Nanobody design against a YozE SAM-like fold

Target, a YozE SAM-like fold from Microbacteriaceae: MTQTFPAWLRDQEKRDDEVGEFAQTFADRDDLPEHGGRSIYEGYFASEPASAQAGLDRAWMEFQAHPEPSATSDQPEGLR

Starting nanobody (VHH): QVQLQESGGGLVQAGGSLRLSCAASGILYSILGRAWYRQTPGKQRERIAIIFKSGSTYYVDSVKGRFTISRDDAKNTMYLQMNSLIPEDTAVYYCNLREAVDGSMEHFWGRGTQVTVSS

Here is the predicted structure of the unmutated complex.
């Protein structure tokens, strides 16, 4: 099952890096959109400081590439 | 264990300023973040400001432009400069430190310091 971005982000708060800082700050916000593509989140964070926008860039890239449980790394590489 | 001690609270008139300090000792692991919270009777603690080792800071809207969080790593001390105080800022203020412990984030809290803003 695919996590939403906010659900994935809440699991990142323990990281000692830019994604961890972003998660600690924003993952528990009540009005964070539960679903959406990158443009939805870019719009949501547009009024935040540059550090938040950098955090979003990094977090979104990792979210899009991350293996879910039963993740991409477990899938046959030859399937389309 | 991490121990945190707040100081600098008190009674101040509206429009005034206070500077809170939070001295930390017993830090054994990486600090993930430091924050100030406040609490009024009957309400949950609210995080009002957070500072990270990167230097990034974030504030809730009700204090933006009036409060400034900062730290002095050499002294293991965090500060909250509170300007343009209003009666709604009356609360117990708690410092918070987040440490990376055993693959988790652990919170540590001070005892709190009372700030009372009179009109």
């Amino acid at each position: 099952m695919t996590q939403t971005f906010p659900a994935w982000l809440r699991d990142q708060e323990k990281r000692d890096d830019e994604v961890g800082e972003f998660a600690q700050t924003f993952a528990d916000r009540d009005d964070l959109p539960e679903h959406g593509g990158r443009s939805i989140y870019e719009g949501y964070f547009a009024s935040e400081p540059a550090s938040a926008q950098a955090g979003l860039d990094r977090a979104w890239m990792e979210f899009q590439a991350h293996p879910e449980p039963s993740a991409t790394s477990d899938q046959p590489e030859g399937l389309r | 264990q991490v121990q945190l001690q707040e100081s600098g609270g008190g009674l101040v008139q509206a429009g005034g300023s206070l500077r809170l300090s939070c001295a930390a000792s017993g830090i054994l692991y990486s600090i993930l973040g430091r924050a100030w919270y406040r609490q009024t009777p009957g309400k949950q603690r609210e995080r009002i400001a957070i500072i990270f080792k990167s230097g990034s800071t974030y504030y809730v809207d009700s204090v933006k432009g009036r409060f400034t969080i900062s730290r002095d790593d050499a002294k293991n001390t965090m500060y909250l400069q509170m300007n343009s105080l209003i009666p709604e800022d009356t609360a117990v203020y708690y410092c918070n430190l987040r440490e990376a412990v055993d693959g988790s984030m652990e919170h540590f809290w001070g005892r709190g310091t009372q700030v009372t803003v009179s009109s």

The site included the target's helical residues Glu13, Glu21, Gln24, Thr25 and Phe26 and its loop residues Lys14, Asp16 and Pro49. The nanobody met it with all three CDRs and with framework Arg47, which lay against target Thr25 and hydrogen-bonded to the backbone of Gln24 and Thr25. Numbering is sequential along each chain, not by an antibody scheme.

All structures and binding changes here were computed by a prediction model, not measured. Each round altered the working design, the best so far, and was compared with it.

Round 1. I31L/F52M changed CDR1 Ile31, which grazed target Asp16, and CDR2 Phe52, which rested against target Glu21 and Gln24. Predicted affinity fell, and the changes were dropped. The nanobody took a different pose, with Leu31 making no steady contact and Met52 reaching only Gln24. A flexible methionine may have replaced the flat ring poorly, though Leu31 could also have contributed.

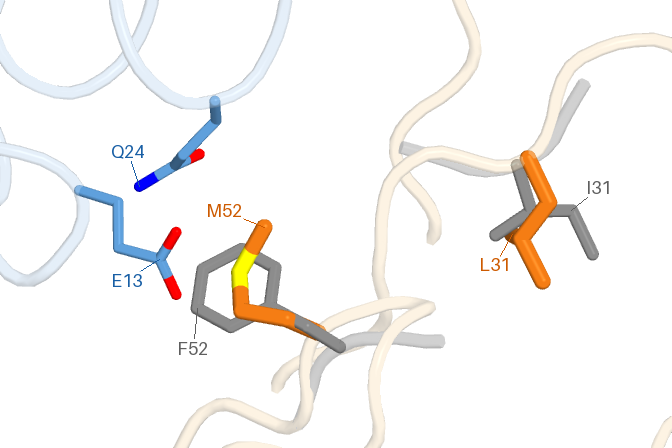
F52M/I31L near target Glu13 and Gln24, with the old binder laid onto the new pose, old side chains gray, new ones orange and target residues blue. Only one of the repeated predictions is pictured each time, with dashes for its possible hydrogen bonds; the text follows the consensus of the predictions, so the two can differ.

Round 2. L32F/F52A enlarged CDR1 Leu32, which lay against target Lys14 and Asp16, and removed the ring that Phe52 set against Glu21 and Gln24. The variant ranked far lower and was discarded. The model could not place it with confidence; crowding at 32 and a gap at 52 were both plausible causes.

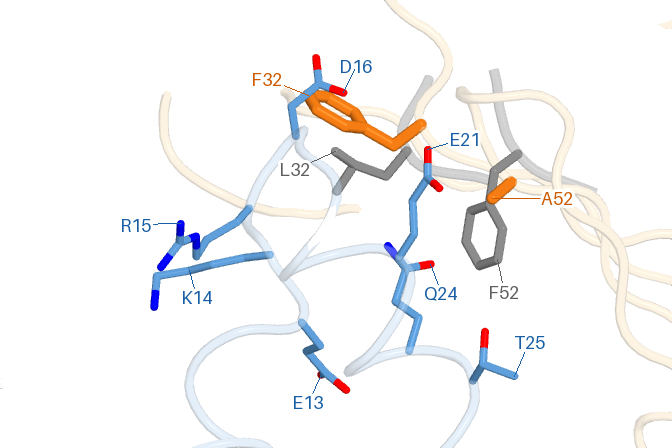
L32F/F52A laid onto the earlier pose, near target Lys14, Asp16, Glu21 and Gln24.

Round 3. S30L/Y58K replaced CDR1 Ser30, which brushed target Asp16, and CDR2 Tyr58, which covered target Thr25, Phe26, Pro49 and Ala52 and hydrogen-bonded to Ser51 and the Ala52 backbone. Predicted affinity decreased sharply, so neither change was kept. No reliable pose emerged. Lysine probably could not cover this largely nonpolar patch as a ring did.

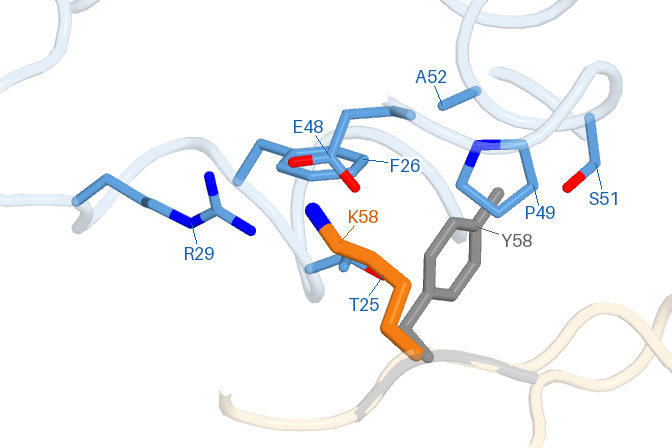
Y58K laid onto the earlier pose, near target Thr25, Phe26, Pro49 and Ala52.

Round 4. S30R/L32I/Y58R/R98K revisited Ser30 and Leu32 beside target Asp16 and Tyr58 on its patch, and also changed CDR3 Arg98, which hydrogen-bonded to target Gln24. This combination ranked far lower and was set aside. Its placement was uncertain, and with three established contact residues replaced at once, none could be singled out.

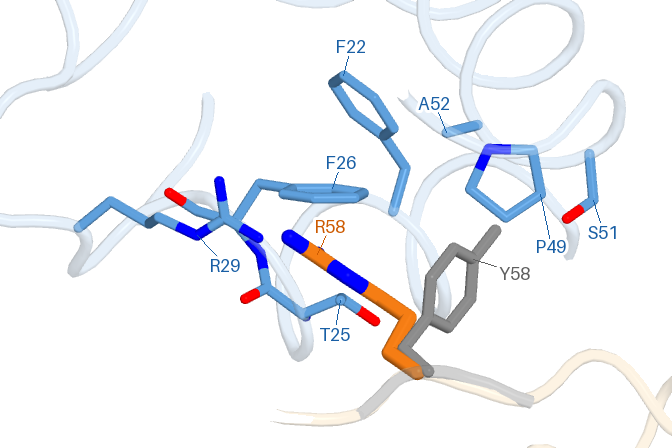
Y58R laid onto the earlier pose, near target Thr25, Phe26, Arg29 and Pro49.

Round 5. R98K/S104D altered two CDR3 residues, Arg98 with its bond to target Gln24 and Ser104 at the edge of target Lys14. Predicted affinity fell steeply, leaving the working design unchanged. The model found no convincing complex. Lysine retained the charge at 98 but perhaps lacked arginine's reach and hydrogen-bonding geometry; Asp104 may also have been unwelcome on an acidic target.

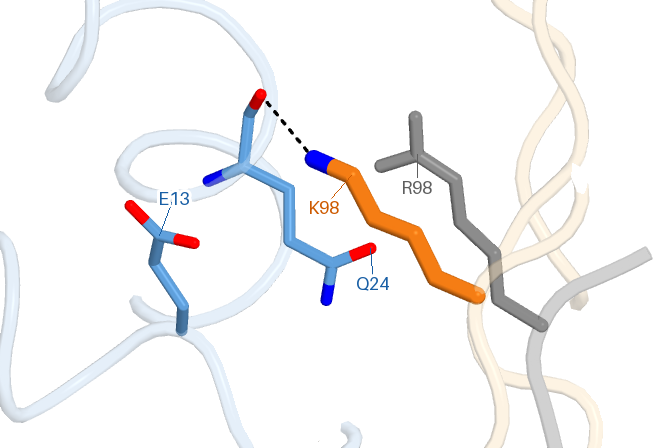
R98K with target Glu13 and Gln24.

Round 6. G33A/H107R changed CDR1 Gly33, in light contact with target Gln24, and CDR3 His107, which had no steady partner. Predicted affinity rose, and this became the working design. Arg107 formed salt bridges with target Glu13 and Asp28, while Ala33 still only grazed Gln24. Tyr58 traded its Ser51 bond and Ala52 packing for hydrogen bonds to target Arg29 and Glu48. A long cation reaching two carboxylates was the likeliest explanation, although it was not tested alone.

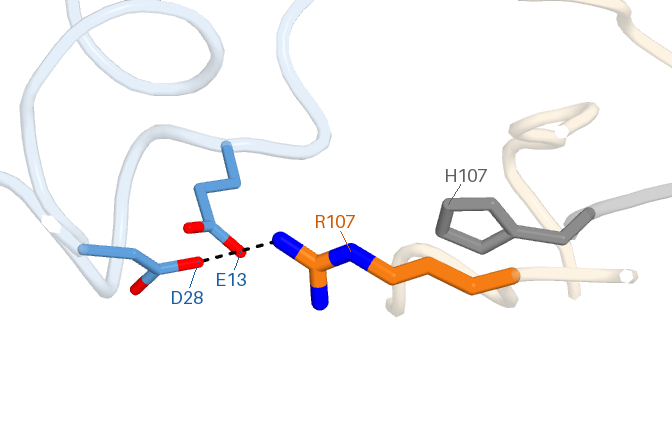
H107R with target Glu13 and Asp28.

Round 7. L32F/F52Y/K53E/S56Y changed Leu32 and Phe52, which lay against target Lys14/Asp16 and Glu21/Gln24 respectively, along with CDR2 Lys53, salt-bridged to Asp16, and Ser56, just touching Glu21. The variant ranked far lower and was dropped. It had no dependable pose. Glu53 would have put like charges together at Asp16, and the three larger side chains may have added crowding.

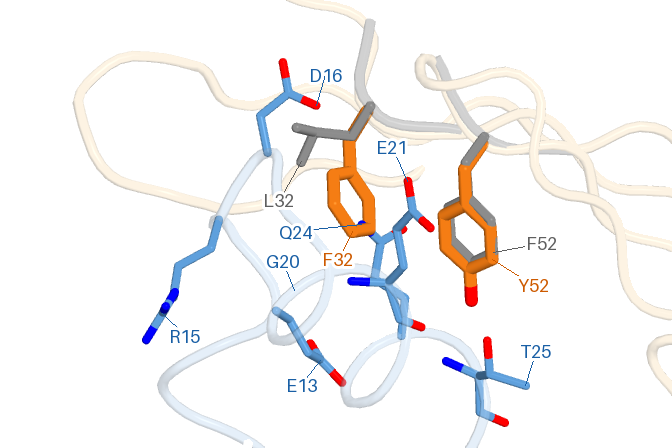
L32F/F52Y laid onto the earlier pose, near target Asp16, Glu21 and Gln24.

Round 8. S56R/S104T/M105L/R107Q replaced two serines that skimmed target Glu21 and Lys14, CDR3 Met105, which nestled against target Glu13, Lys14 and Gln24, and the salt-bridging Arg107. Predicted affinity decreased, and the set was not adopted. Arg56 paired with Glu21, and Thr104 and Leu105 kept their predecessors' contacts, but Gln107 had no steady partner and Tyr58 left target Pro49. The new ion pair may not have made up for those lost at 107.

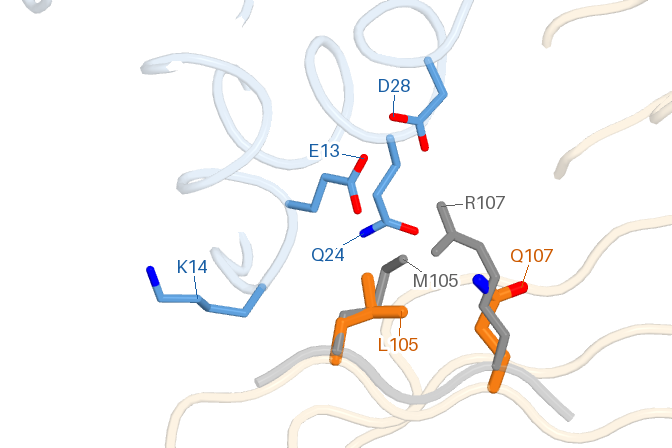
M105L/R107Q with target Glu13, Lys14, Gln24 and Asp28.

Round 9. L32M/G103D changed Leu32, against target Lys14 and Asp16, and CDR3 Gly103, which brushed Lys14. The result ranked far lower and was discarded. Met32 held only Asp16, and Asp103 found no lasting partner. Binder Arg47 lost its packing against Thr25, and Tyr58 exchanged its Arg29 and Glu48 bonds for one to Ser51. A poorer fit around Lys14 may have shifted the whole interface.

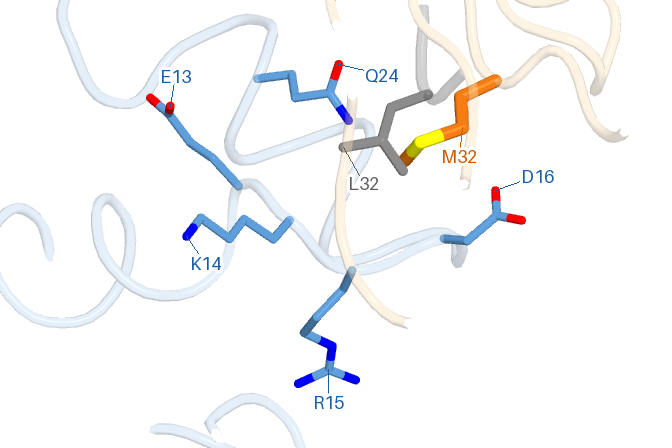
L32M with target Lys14, Arg15 and Asp16.

Round 10. Y29F/F52L/S104T/M105S changed CDR1 Tyr29, which had no steady contact, Ser104, which grazed target Lys14, and Phe52 and Met105, which both leaned on target Gln24. Predicted affinity fell heavily, and nothing was carried forward. The binding mode was unresolved. Shrinking both large side chains at Gln24 probably removed too much packing surface.

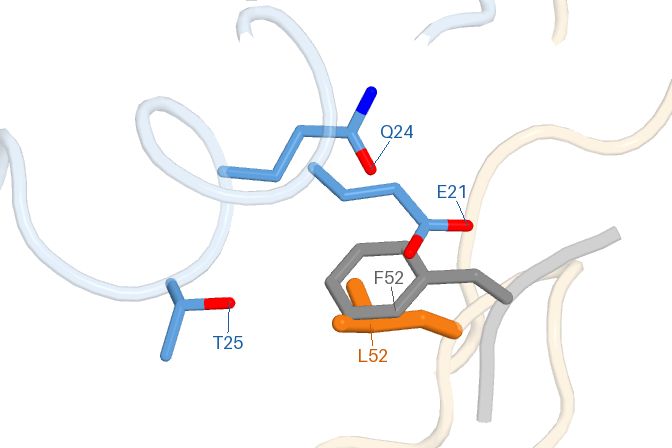
F52L with target Glu21, Gln24 and Thr25.

Round 11. F52S/Y58M/G103E/R107K replaced the CDR2 rings over target Glu21/Gln24 and Thr25/Phe26/Pro49, Gly103 beside Lys14, and Arg107, which bridged Glu13 and Asp28. The design ranked far lower and was abandoned. The model could not settle on a pose. Losing both rings was a likely cause, which left the effect of lysine at 107 unknown.

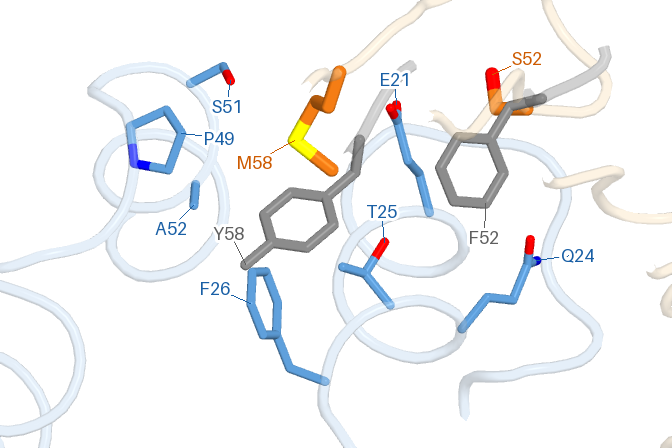
Y58M/F52S with target Glu21, Gln24, Thr25, Phe26 and Pro49.

Round 12. G103R/S104L enlarged two small CDR3 residues, each in slight contact with target Lys14. Predicted affinity decreased greatly, so the working design stood. No trustworthy pose explained why. Arg103 might have repelled Lys14, but since every variant replacing Gly103 had fared badly whatever the charge, the loop may have needed glycine's flexibility.

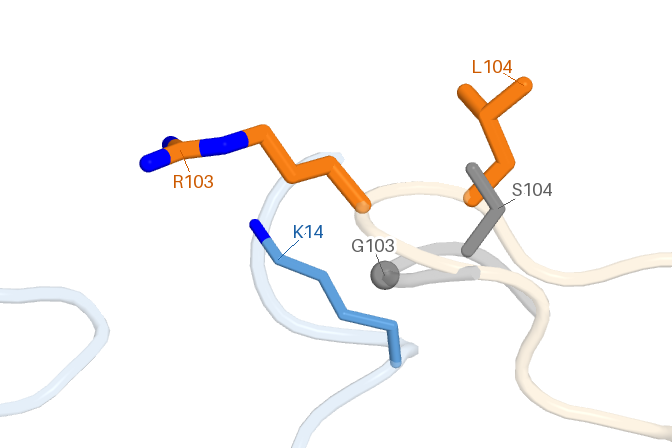
G103R/S104L with target Lys14.

Round 13. S104T/M105L repeated two of the round 8 changes, at Ser104 beside target Lys14 and Met105 against Glu13, Lys14 and Gln24. Predicted affinity increased, and both joined the working design. The contacts were unchanged and did not explain the gain; the branched side chains may have steadied the loop. The result suggested that S56R, R107Q or both had caused the round 8 loss.

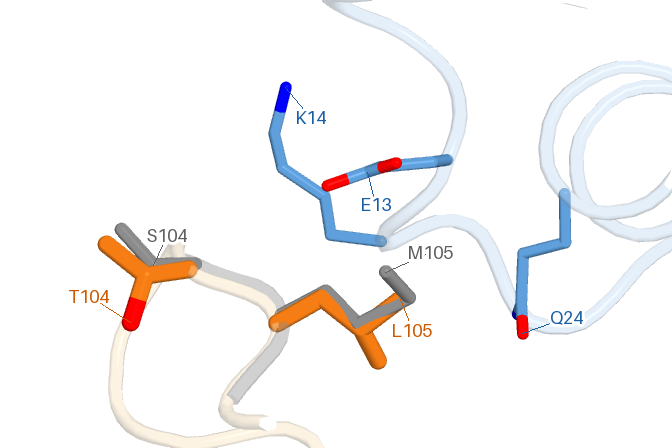
M105L/S104T with target Glu13, Lys14 and Gln24.

Round 14. L28K/S30K/K53R/A100Q changed CDR1 Leu28 and Ser30 and CDR3 Ala100, none then in steady contact, plus Lys53, the partner of target Asp16. The variant ranked higher and became the working design. Arg53 kept the Asp16 salt bridge, Lys30 added another, and Gln100 hydrogen-bonded to the backbone of target Lys14; Lys28 stayed free. Extra polar links to this loop probably helped, though the credit could not be divided.

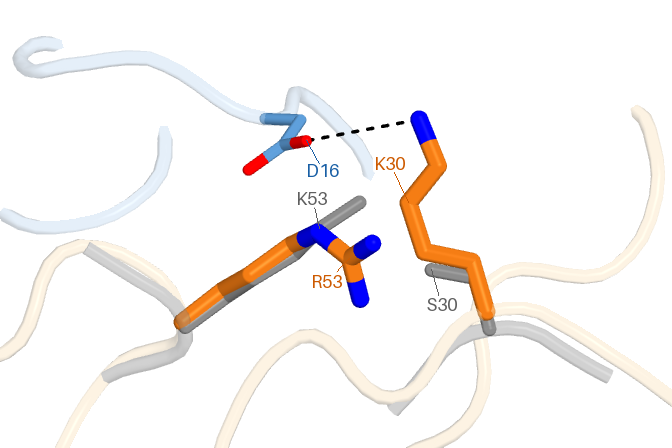
K53R/S30K with target Asp16.

Round 15. A33L/S56R enlarged Ala33 and Ser56, which lightly touched target Gln24 and Glu21 respectively. Predicted affinity fell sharply, and both changes were dropped. Arg56 again paired with Glu21, and Leu33 pressed against Gln24, but binder Phe52, Arg98 and Leu105 all lost their hold on that glutamine. Leucine seemed to displace more contacts than it supplied, although Arg56 was now part of two losses.

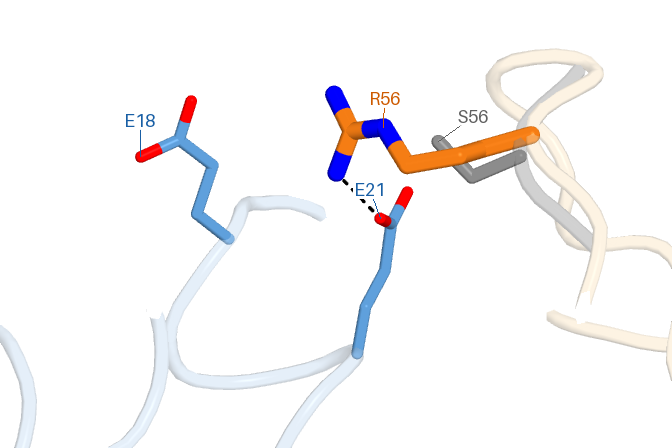
S56R with target Glu18 and Glu21.

Round 16. F52L/T104N changed Phe52, against target Glu21 and Gln24, and Thr104, at the fringe of Lys14. It ranked far lower and was not kept. Leu52 reached only Glu21, while Asn104 still grazed Lys14. Binder Arg53 and Ser54 gained backbone hydrogen bonds with Glu21 and Lys30 moved against Asp16, but Tyr58 and Arg98 lost their hydrogen bonds. Without the ring, CDR2 may have settled differently at the expense of other contacts.

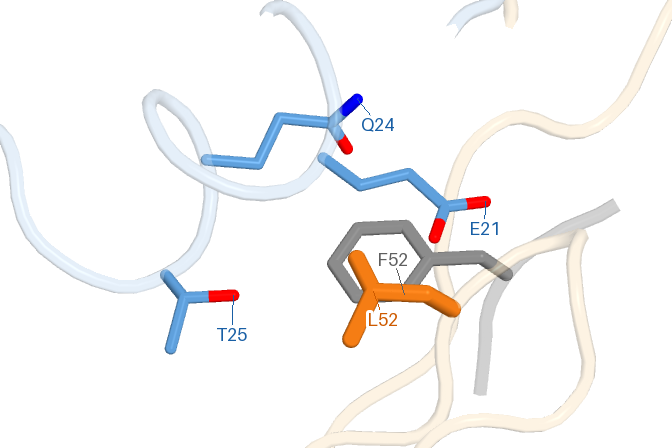
F52L with target Glu21, Gln24 and Thr25.

Round 17. L32K/F52L put a charge in place of Leu32, against target Lys14 and Asp16, and again replaced the ring over Glu21 and Gln24. Predicted affinity decreased steeply, and the pair was discarded. Lys32 bridged to Asp16, bonded to the Lys14 and Arg15 backbone and lay against Lys14 and Gln24, while Leu52 kept both of the ring's partners. Other hydrogen bonds rearranged, with Arg47 losing the Gln24 backbone and Tyr58 losing Arg29, and Arg53 lost its salt bridge. Lys32 may simply have competed for Asp16, and burying its charge could have been costly.

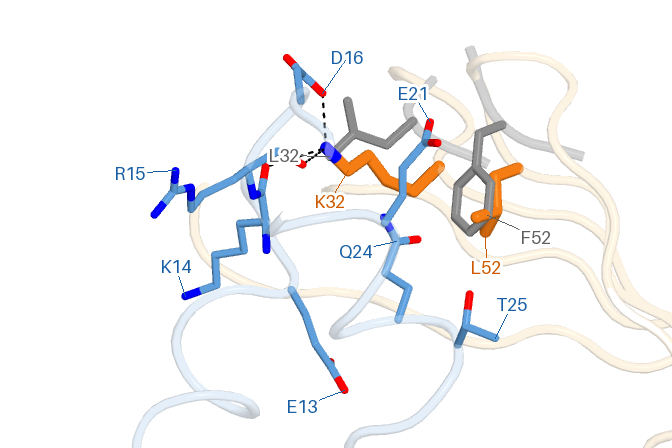
L32K/F52L with target Lys14, Arg15, Asp16, Glu21 and Gln24.

Round 18. S54D/Y58D made acids of CDR2 Ser54, hydrogen-bonded to target Glu21, and Tyr58, which covered Thr25, Phe26 and Pro49 and bonded to Arg29 and Glu48. The variant ranked far lower and was dropped. Its position on the target was uncertain. The aspartates would probably have repelled Glu21 and Glu48 and left the nonpolar patch bare.

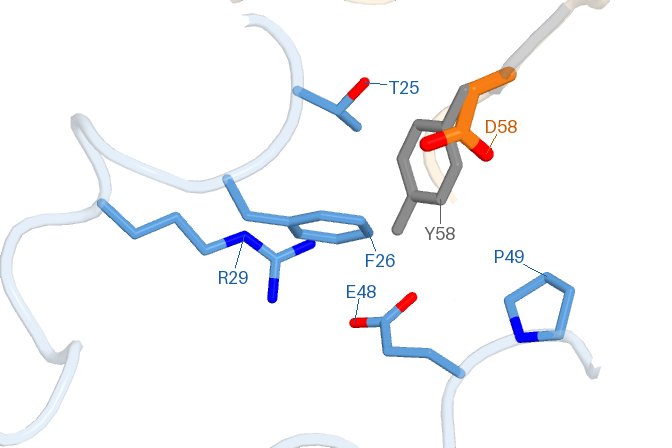
Y58D laid onto the earlier pose, near target Thr25, Phe26, Arg29, Glu48 and Pro49.

The best design was that of round 14, carrying L28K/S30K/G33A/K53R/A100Q/S104T/M105L/H107R. It ranked far higher than the start and had a confidently predicted interface, in which Arg107 retained its bridge to target Glu13 but not to Asp28.

Final nanobody: QVQLQESGGGLVQAGGSLRLSCAASGIKYKILARAWYRQTPGKQRERIAIIFRSGSTYYVDSVKGRFTISRDDAKNTMYLQMNSLIPEDTAVYYCNLREQVDGTLERFWGRGTQVTVSS

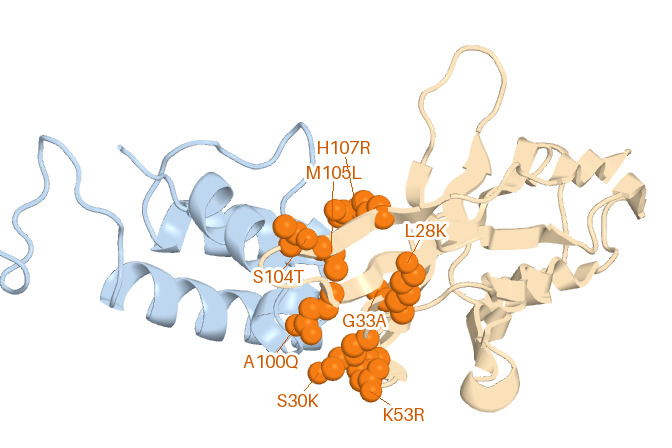
The final complex, with the target pale blue, the binder pale orange and side chains that differ from the start as orange spheres.

The predictions favored a binder with a packed core and positive charges around it. The core had Phe52 against target Glu21 and Gln24, Tyr58 over Thr25, Phe26 and Pro49, Leu32 against Lys14 and Asp16, and Leu105 against Glu13, Lys14 and Gln24. Around it, binder Lys30 and Arg53 paired with Asp16, and Arg107 with Glu13. Hydrogen bonds came from binder Arg98 to Gln24, Ser54 to Glu21, Gln100 to the Lys14 backbone and Arg47 to the backbone of Gln24 and Thr25.

Every variant replacing binder Leu32, Phe52, Tyr58, Arg98 or Gly103 ranked lower, as did every one introducing an acid, though each carried more than one change. The predictions also favored small residues at 33, 56 and 104, and disfavored new contacts that displaced existing ones at target Gln24 or Asp16.